Mutating a minibinder against a bacterial putative phosphoglycolate phosphatase

The starting design was a helical minibinder of 66 residues, modelled against a bacterial putative phosphoglycolate phosphatase with its first helix supplying most of the interface. All effects on binding described here, like the structures behind them, were predicted by computation and not measured.

Target sequence: MPKAVIFDLDGTLVDSVHFHAEAWVKAFEQYGYHTAFDDVRQQIGKGGEYILPEFISEDEIEKNGDKISDYRKQYYQENFLPKVKSFPKVRELLERVKADGNQIVLASSARPKTVEHYQELLGIKDLINGVTSRGDVEQAKPNPDIFIAALNHFENVSKESVIVVGDSPYDAQAAEKISLSTVGVLCGGFSEDVLKEAGCIAIYKDPADLLDHYEESPLSS

Starting binder sequence: MTEEEMRAEFAEFIDLVFNNGLLSQALDEVKRIAKEEGKSWQQVMRELQYEHKDELIEIDRRRRAQ

Predicted structure:
């Protein structure tokens, strides 16, 4: 039975997590809230509605939450998105997955325009069976919504054949809620211990490392 | 019912609808009901699971027997 793979983008295929963290720090600062970069960094990968309460009160969220989130998105798009680079060997990894006859779906918390930019940057549009982005779901990670929507793009596979590849504990937590296995990568900046504790069944340094060990990996058919 | 049991039943529902080619139809129905009734997708999915549990199990049994 062929496998089906769901890839996260930020921190998994594109080297962007530090830019997202900086954008949040700037957005909080714009509205008078001071945050430490390292504290914000540990929150990247889950939805903004789950990031805000880590740093500001419910009353402050009601007053400024939408403004902070909108500022963060615009700041990232204008100042950081043009600077984002691929991790090494991403296209080659996805080609390897396709060589086994497997299907690939992208699942990203980013807006559709950002996901389109990442696909162009990575040169992978021809390898992708489907894309799910923030606008396609109701609730963000660590809720499973993004992966449920991603499943809908696969054809003729069983759920047991589906593997998530992600970089954060929020990926593994979301996947576990619908009994999907997660392969973790360290290149997004979360520690091996954090990813193991969240339920990742295997962990690799980055996409190139996963490719180098593909035959032994859970992705191999 | 415990939180753990509710999560297990939710995952089983996703198994049943996905493995039997019904996920697209289920998601369309969930979105429609959620909008009309002001409910979350997860709440609606839970209700549909409850309402269609035996039918989904029988559909899955027939598929697995092929």
């Amino acid at each position: 039975m062929p496998k089906a793979v769901i890839f996260d983008l930020d921190g998994t295929l594109v080297d962007s997590v530090h830019f997202h963290a900086e954008a949040w720090v700037k957005a909080f600062e714009q509205y008078g809230y001071h945050t430490a970069f390292d504290d914000v960094r540990q929150q990247i990968g889950k939805g903004g509605e789950y990031i805000l309460p880590e740093f500001i009160s419910e009353d402050e969220i009601e007053k400024n939450g939408d403004k902070i989130s909108d500022y963060r998105k615009q700041y990232y798009q204008e100042n950081f998105l043009p600077k984002v680079k691929s991790f090494p060997k991403v296209r080659e990894l996805l080609e390897r997955v396709k060589a086994d006859g497997n299907q690939i779906v992208l699942a990203s918390s980013a807006r559709p325009k950002t996901v389109e930019h990442y696909q162009e940057l990575l040169g992978i549009k021809d390898l992708i069976n489907g894309v799910t982005s923030r606008g396609d779901v109701e609730q963000a990670k660590p809720n499973p919504d993004i992966f449920i929507a991603a499943l809908n793009h696969f054809e003729n596979v069983s759920k047991e054949s589906v593997i998530v590849v992600g970089d954060s504990p929020y990926d593994a937590q979301a996947a576990e809620k619908i009994s999907l296995s997660t392969v973790g990568v360290l290149c997004g900046g979360f520690s091996e211990d954090v990813l193991k504790e969240a339920g990742c069944i295997a962990i690799y340094k980055d996409p190139a490392d996963l490719l180098d060990h593909y035959e032994e990996s859970p992705l191999s058919s | 019912m415990t939180e753990e049991e509710m999560r297990a039943e939710f995952a089983e529902f996703i198994d049943l609808v996905f493995n039997n080619g019904l996920l697209s139809q289920a998601l369309d129905e969930v979105k429609r009901i959620a909008k009309e009734e002001g409910k979350s997708w997860q709440q609606v999915m839970r209700e549909l699971q409850y309402e269609h549990k035996d039918e989904l199990i029988e559909i899955d049994r027939r598929r697995r027997a092929q």

On the binder's first helix, Phe10, Ala11, Ile14 and Phe18 covered a target surface that included Ile148, Leu151, Lys159 and Ile178, with binder Arg7, Asp15 and Asn19 alongside. The second helix rested against target Leu151 and Asn152, and the third reached the target loop around Glu138. Each mutant was compared with the parent sequence, meaning the best design up to that point.

The first mutant combined Ser24Ala and Leu27Phe in the second helix, and its predicted affinity was far lower. Binder Ser24 had made a backbone hydrogen bond to target Asn152, and Leu27 had leaned on the same residue. The mutant could not be placed reliably. Since alanine retains the backbone groups, crowding by phenylalanine was plausible, but neither mutation was tested alone.

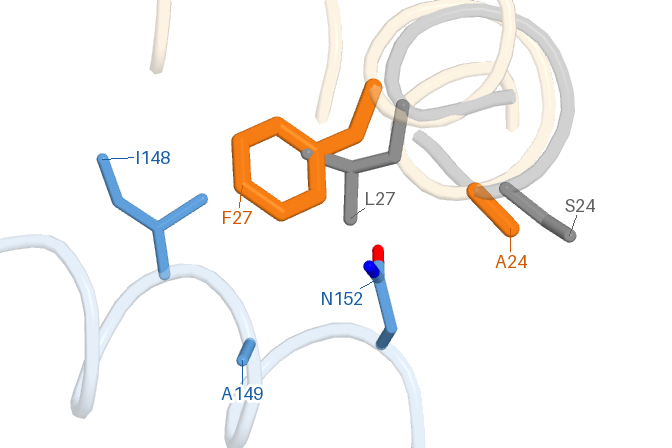
Ser24Ala and Leu27Phe near target Ile148, Ala149 and Asn152, with old side chains in gray, new ones in orange and target residues in blue. Here and below, any dashes link polar atoms that lie close in one sampled model; the text goes by what most predictions agree on, which may be fewer bonds.

Arg7Tyr with Phe18His, both in the first helix, lowered predicted affinity sharply. Binder Arg7 had lain against target Lys177, while Phe18 had nestled among target Leu151, Phe154, Val157, Ser158 and Lys159. No dependable binding mode emerged. A smaller, more polar histidine may have suited that largely nonpolar site poorly, though the tyrosine could also have contributed.

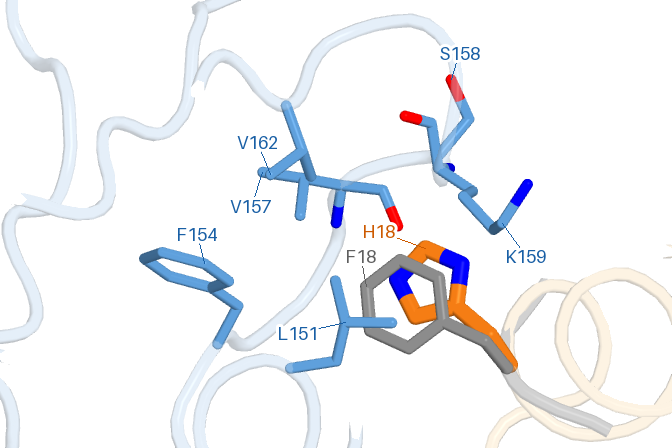
Phe18His, overlaid on the parent's pose, among target Leu151, Phe154, Val157 and Lys159.

For Leu23Ser plus Ser24Asn, predicted affinity was also much lower. Binder Leu23 had covered target Leu151 and Asn152, beside the backbone hydrogen bond from Ser24. The new contacts were uncertain, but serine would offer little of leucine's nonpolar surface, and the asparagine's share could not be separated.

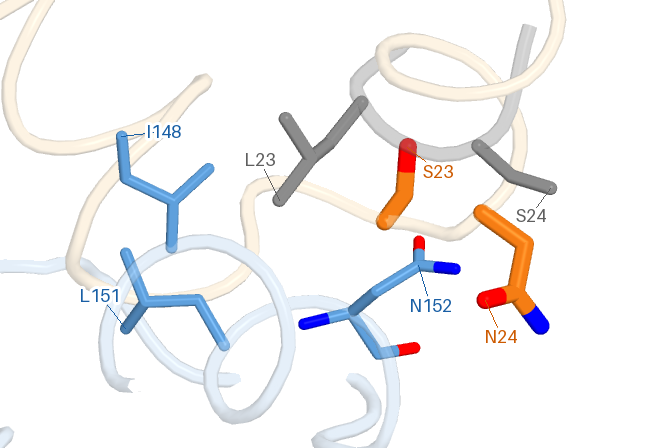
Leu23Ser and Ser24Asn, superimposed on the parent's pose, beside target Ile148, Leu151 and Asn152.

Pairing Ala11Thr with Ser40Asp gave lower predicted affinity. Binder Ala11 had sat against target Ile178, and Ser40, in a loop, had only grazed target Glu138. The mutant's position was unresolved. Branched threonine might have crowded the isoleucine, or aspartate might have repelled the glutamate.

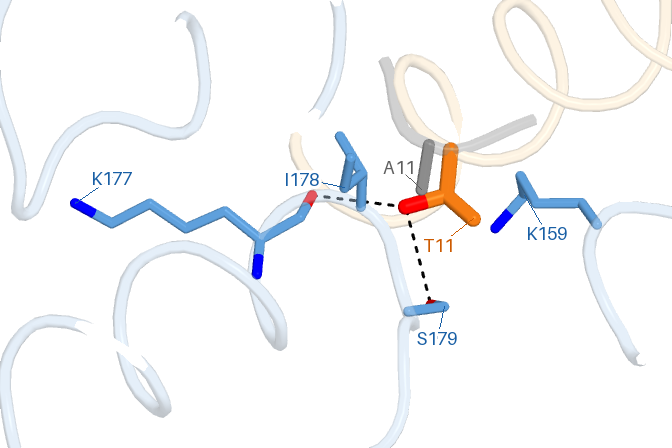
Ala11Thr with target Lys159, Lys177, Ile178 and Ser179.

With Ile14Leu alone, predicted affinity fell far below that of the parent sequence. Binder Ile14 had touched target Ile148 and Lys159 from the first helix, and the leucine version found no convincing fit. The two side chains have the same size and similar hydrophobicity, so the position of the branch probably mattered.

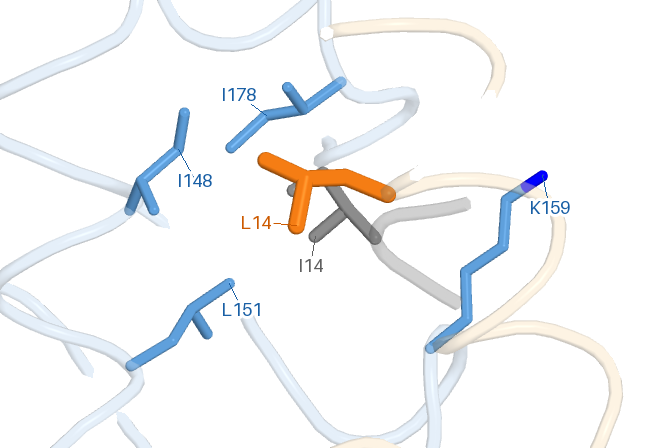
Ile14Leu amid target Ile148, Leu151, Lys159 and Ile178.

The mutant carrying Ser40Met and Met45Tyr had lower predicted affinity. Binder Ser40 and Met45 had merely brushed target Glu138 and Ile148, respectively. Both replacements added bulk, but such light contacts, with no trustworthy model of the new complex, did not explain the loss.

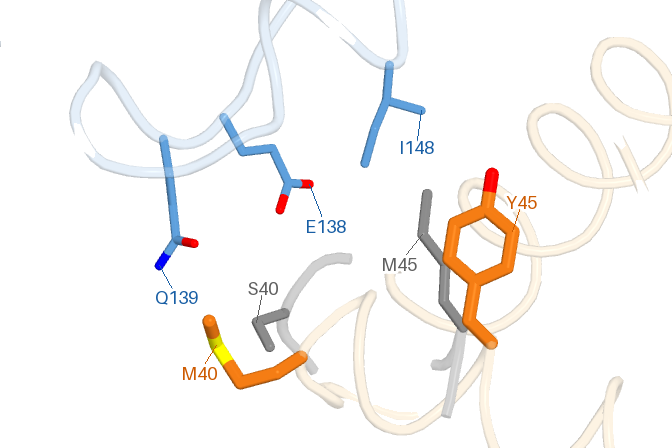
Ser40Met and Met45Tyr near target Glu138, Gln139 and Ile148.

Trp41Asn, in the third helix, left predicted affinity essentially unchanged. The tryptophan had rested on target Val137 and Glu138 and made a backbone hydrogen bond to the latter. Asparagine lost the valine but kept both interactions with Glu138, suggesting that the large ring added little. The parent sequence retained Trp41.

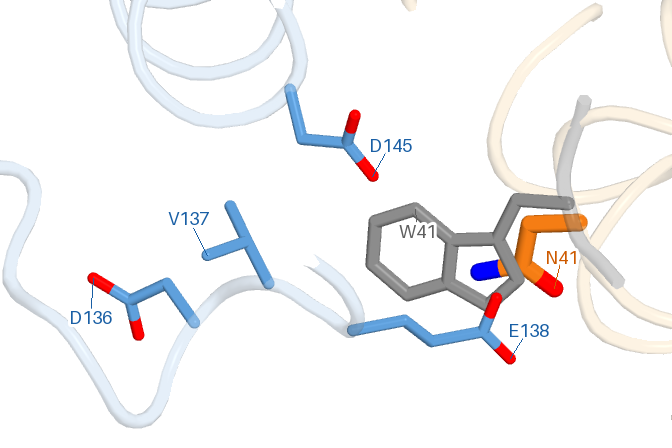
Trp41Asn beside target Asp136, Val137, Glu138 and Asp145.

Asp15Pro produced a large drop in predicted affinity. Binder Asp15 had lain against target Lys159 and formed a salt bridge with it, whereas the mutant had no well-defined placement. Besides removing the charge, proline lacks the backbone NH needed within a helix, so it probably distorted the binder's main contact helix.

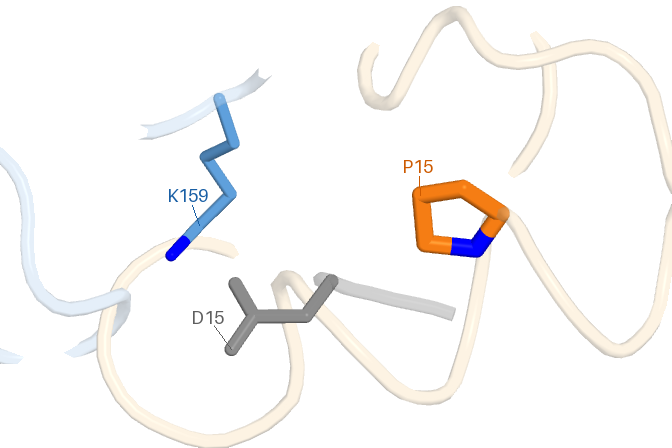
Asp15Pro, laid over the parent's pose, next to target Lys159.

Predicted affinity was far lower with Ile14Met. The isoleucine's contacts with target Ile148 and Lys159 gave way to an uncertain arrangement. Flexible methionine, like leucine, preserved hydrophobic character, which strengthened the inference that this position depended on isoleucine's compact shape.

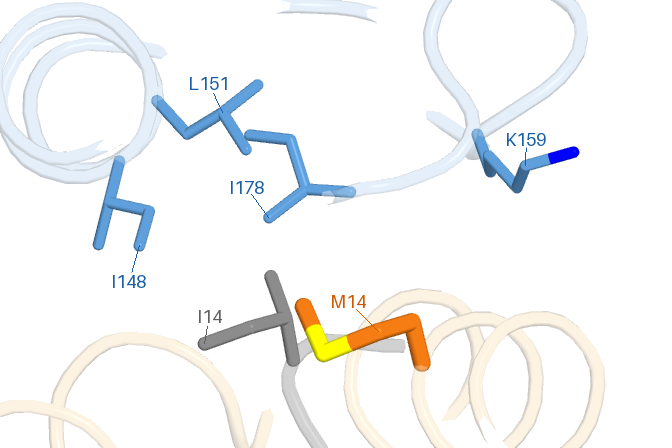
Ile14Met with target Ile148, Leu151, Lys159 and Ile178.

Phe18Gln together with Gln42Leu lowered predicted affinity greatly. Binder Phe18 had occupied the site around target Leu151 and Val157, and Gln42, in the third helix, had hydrogen bonded to target Gln139 and Asp145. The new interface could not be established. Either putting an amide in the nonpolar site or removing one from the polar site could have hurt.

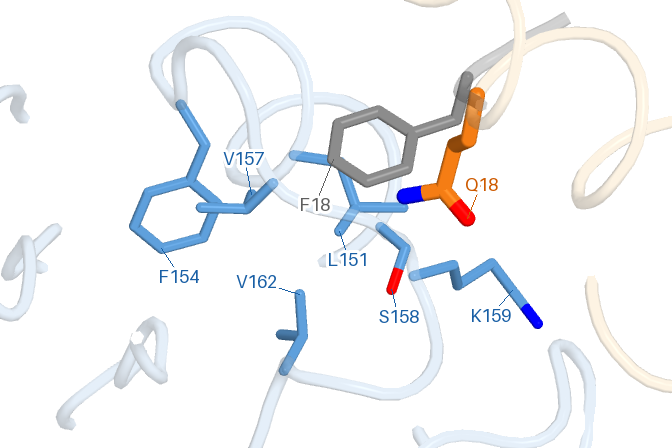
Phe18Gln, mapped onto the parent's pose, among target Leu151, Phe154, Val157 and Lys159.

At the same positions, Phe18Asn and Gln42Glu gave much lower predicted affinity, again without a credible binding mode. Asparagine would cover little of the surface the ring had occupied, and glutamate would bring negative charge toward target Asp145. The two effects could not be told apart.

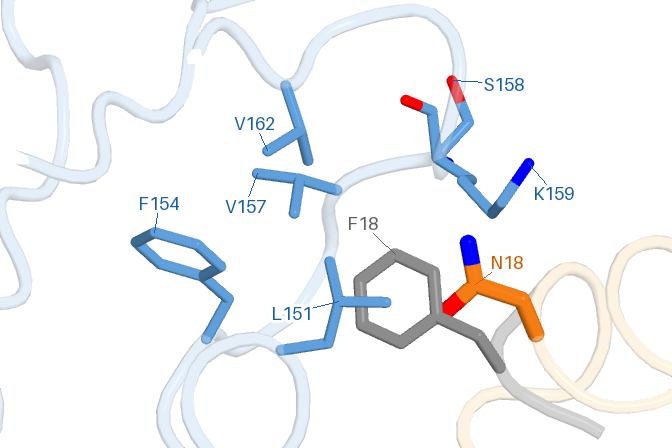
Phe18Asn, overlaid on the parent's pose, with target Leu151, Phe154, Val157 and Ser158.

Arg7Gln made predicted affinity far higher. Arginine had held its positive charge close to that of target Lys177. Neutral glutamine still lay against the lysine and added a hydrogen bond to its backbone, so relief of repulsion and the new bond probably both helped. Elsewhere, binder Gln42 lost its hydrogen bond to target Gln139. This mutant became the parent sequence.

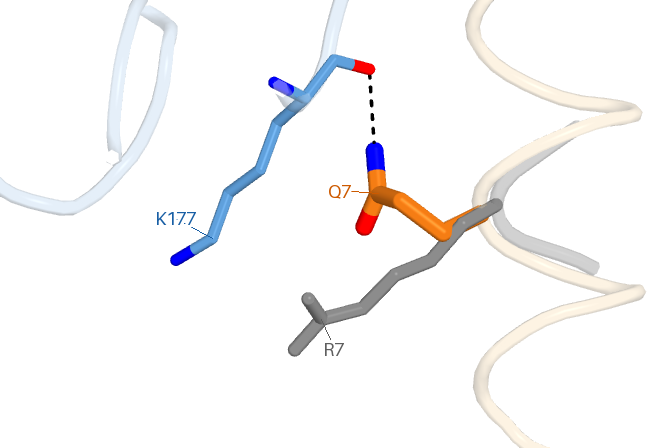
Arg7Gln beside target Lys177.

On that background, Phe18Leu gave far lower predicted affinity. The phenylalanine had contacted target Leu151, Val157, Ser158 and Lys159, and with leucine the binder could not be positioned with confidence. This mutant isolated position 18 and suggested that hydrophobicity alone was insufficient there without the ring's size or flat shape.

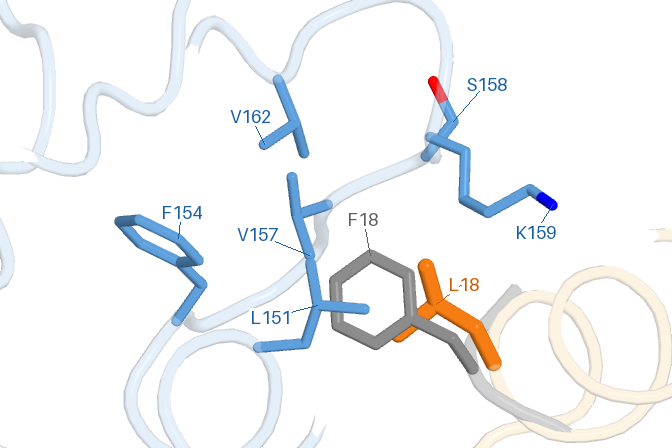
Phe18Leu among target Leu151, Phe154, Val157, Ser158, Lys159 and Val162.

Predicted affinity went down with Gln7Tyr. Tyrosine maintained contact with target Lys177 but lacked glutamine's hydrogen bond to its backbone. As both residues are neutral, glutamine seemed to offer something beyond the removal of a positive charge, and it stayed.

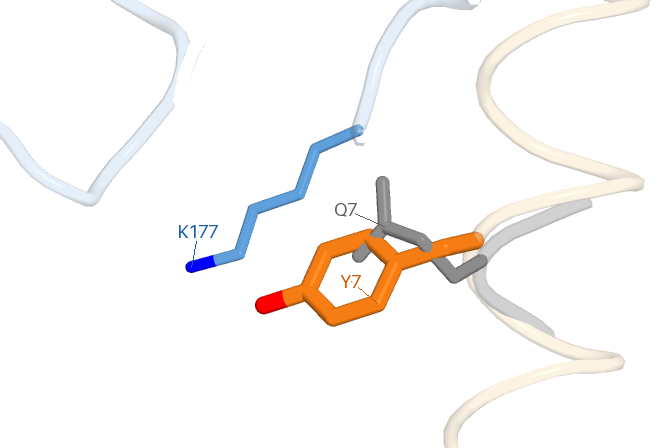
Gln7Tyr next to target Lys177.

The Asn19Gln mutant came out lower in predicted affinity. Binder Asn19, in the first helix, had touched target Ser158 and hydrogen bonded to the backbone of Lys159. Glutamine kept only the serine contact, presumably because its extra methylene carried the amide out of position.

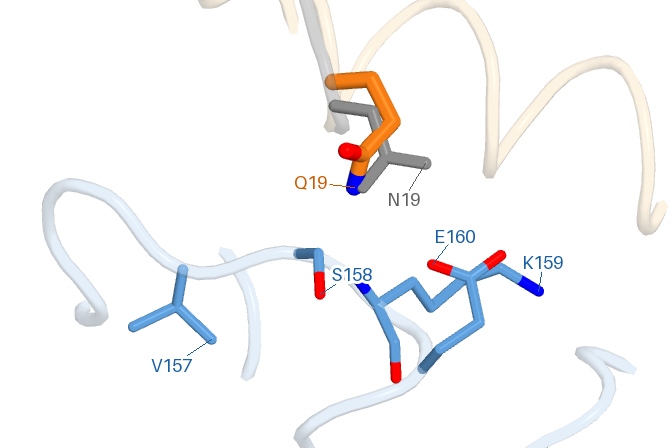
Asn19Gln along target Val157, Ser158, Lys159 and Glu160.

Combining Asp15Ala with Ala26Phe raised predicted affinity by a large margin. Binder Ala15 still touched target Lys159, although the salt bridge was gone, and binder Asn19 gained a hydrogen bond to target Glu160. Position 26, in the second helix, had no consistent target contact before or after. Alanine may have stabilized the first helix or removed an unfavorable charge near Glu160, while phenylalanine may have altered the binder's own packing. Neither could be credited alone, and both entered the parent sequence.

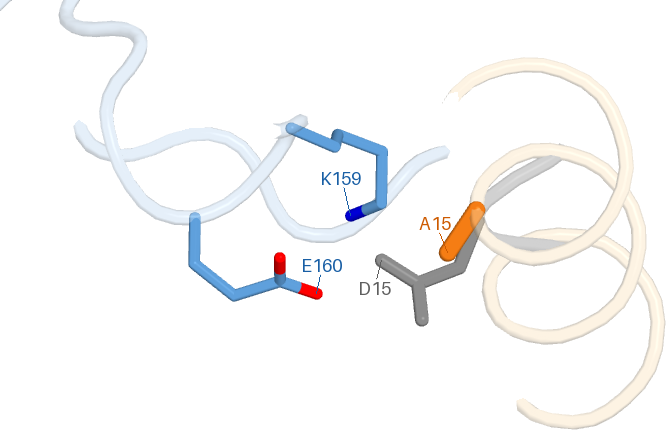
Asp15Ala beside target Lys159 and Glu160.

Phe10Trp left predicted affinity far below that of the updated parent sequence. Binder Phe10 had spanned target Ile148 and Ile178, whereas tryptophan reached only Ile148. The larger ring probably could not settle against both isoleucines.

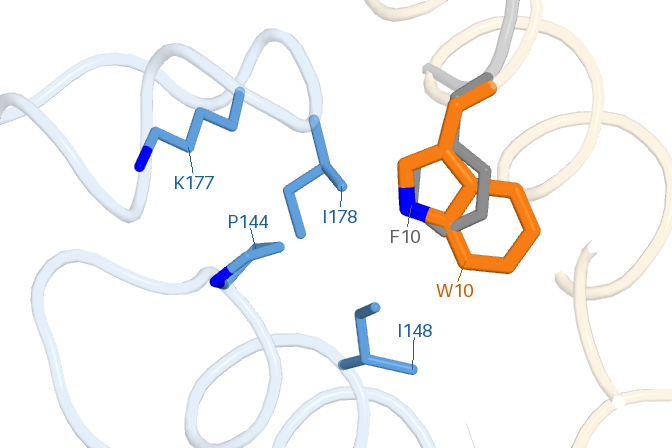
Phe10Trp with target Pro144, Ile148, Lys177 and Ile178.

The best design overall carried Arg7Gln, Asp15Ala and Ala26Phe, with a confidently modelled interface and far higher predicted affinity than the start. In its model, binder Gln7 still lay against target Lys177, but the hydrogen bond between them no longer appeared, and binder Gln42 was no longer among the contacts.

Final binder sequence: MTEEEMQAEFAEFIALVFNNGLLSQFLDEVKRIAKEEGKSWQQVMRELQYEHKDELIEIDRRRRAQ

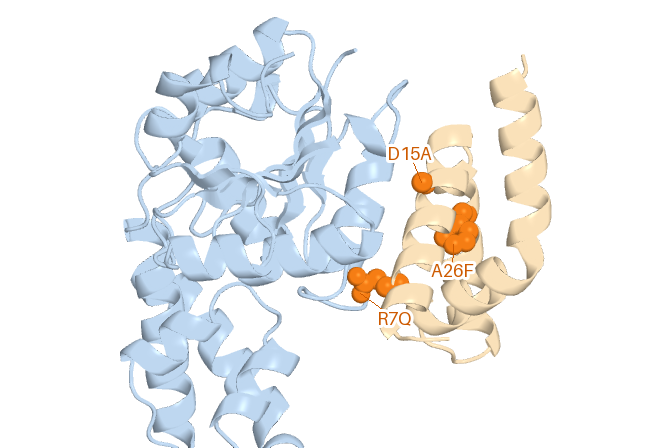
The whole final complex, with the target in pale blue, the binder in pale orange and side chains that differ from the start as orange spheres.

Taken together, the predictions favored an intact first helix with closely fitted nonpolar side chains: binder Phe10 across target Ile148 and Ile178, Ile14 against target Ile148, and Phe18 between target Leu151 and the stretch from Val157 to Lys159. At the edges they favored neutral amides, with glutamine at binder position 7 beside target Lys177 and the shorter asparagine at 19 reaching the target's Lys159 backbone and Glu160. Binder Ala15 and Phe26 were favored as a pair, with no need for the salt bridge. Ala11, Leu23, Ser24 and Leu27 looked worth keeping, on the evidence of double mutants only, while position 41 tolerated asparagine. The changes to avoid, according to the predictions, were positive charge beside target Lys177, proline within the first helix, and even conservative changes of shape at binder positions 10, 14 and 18.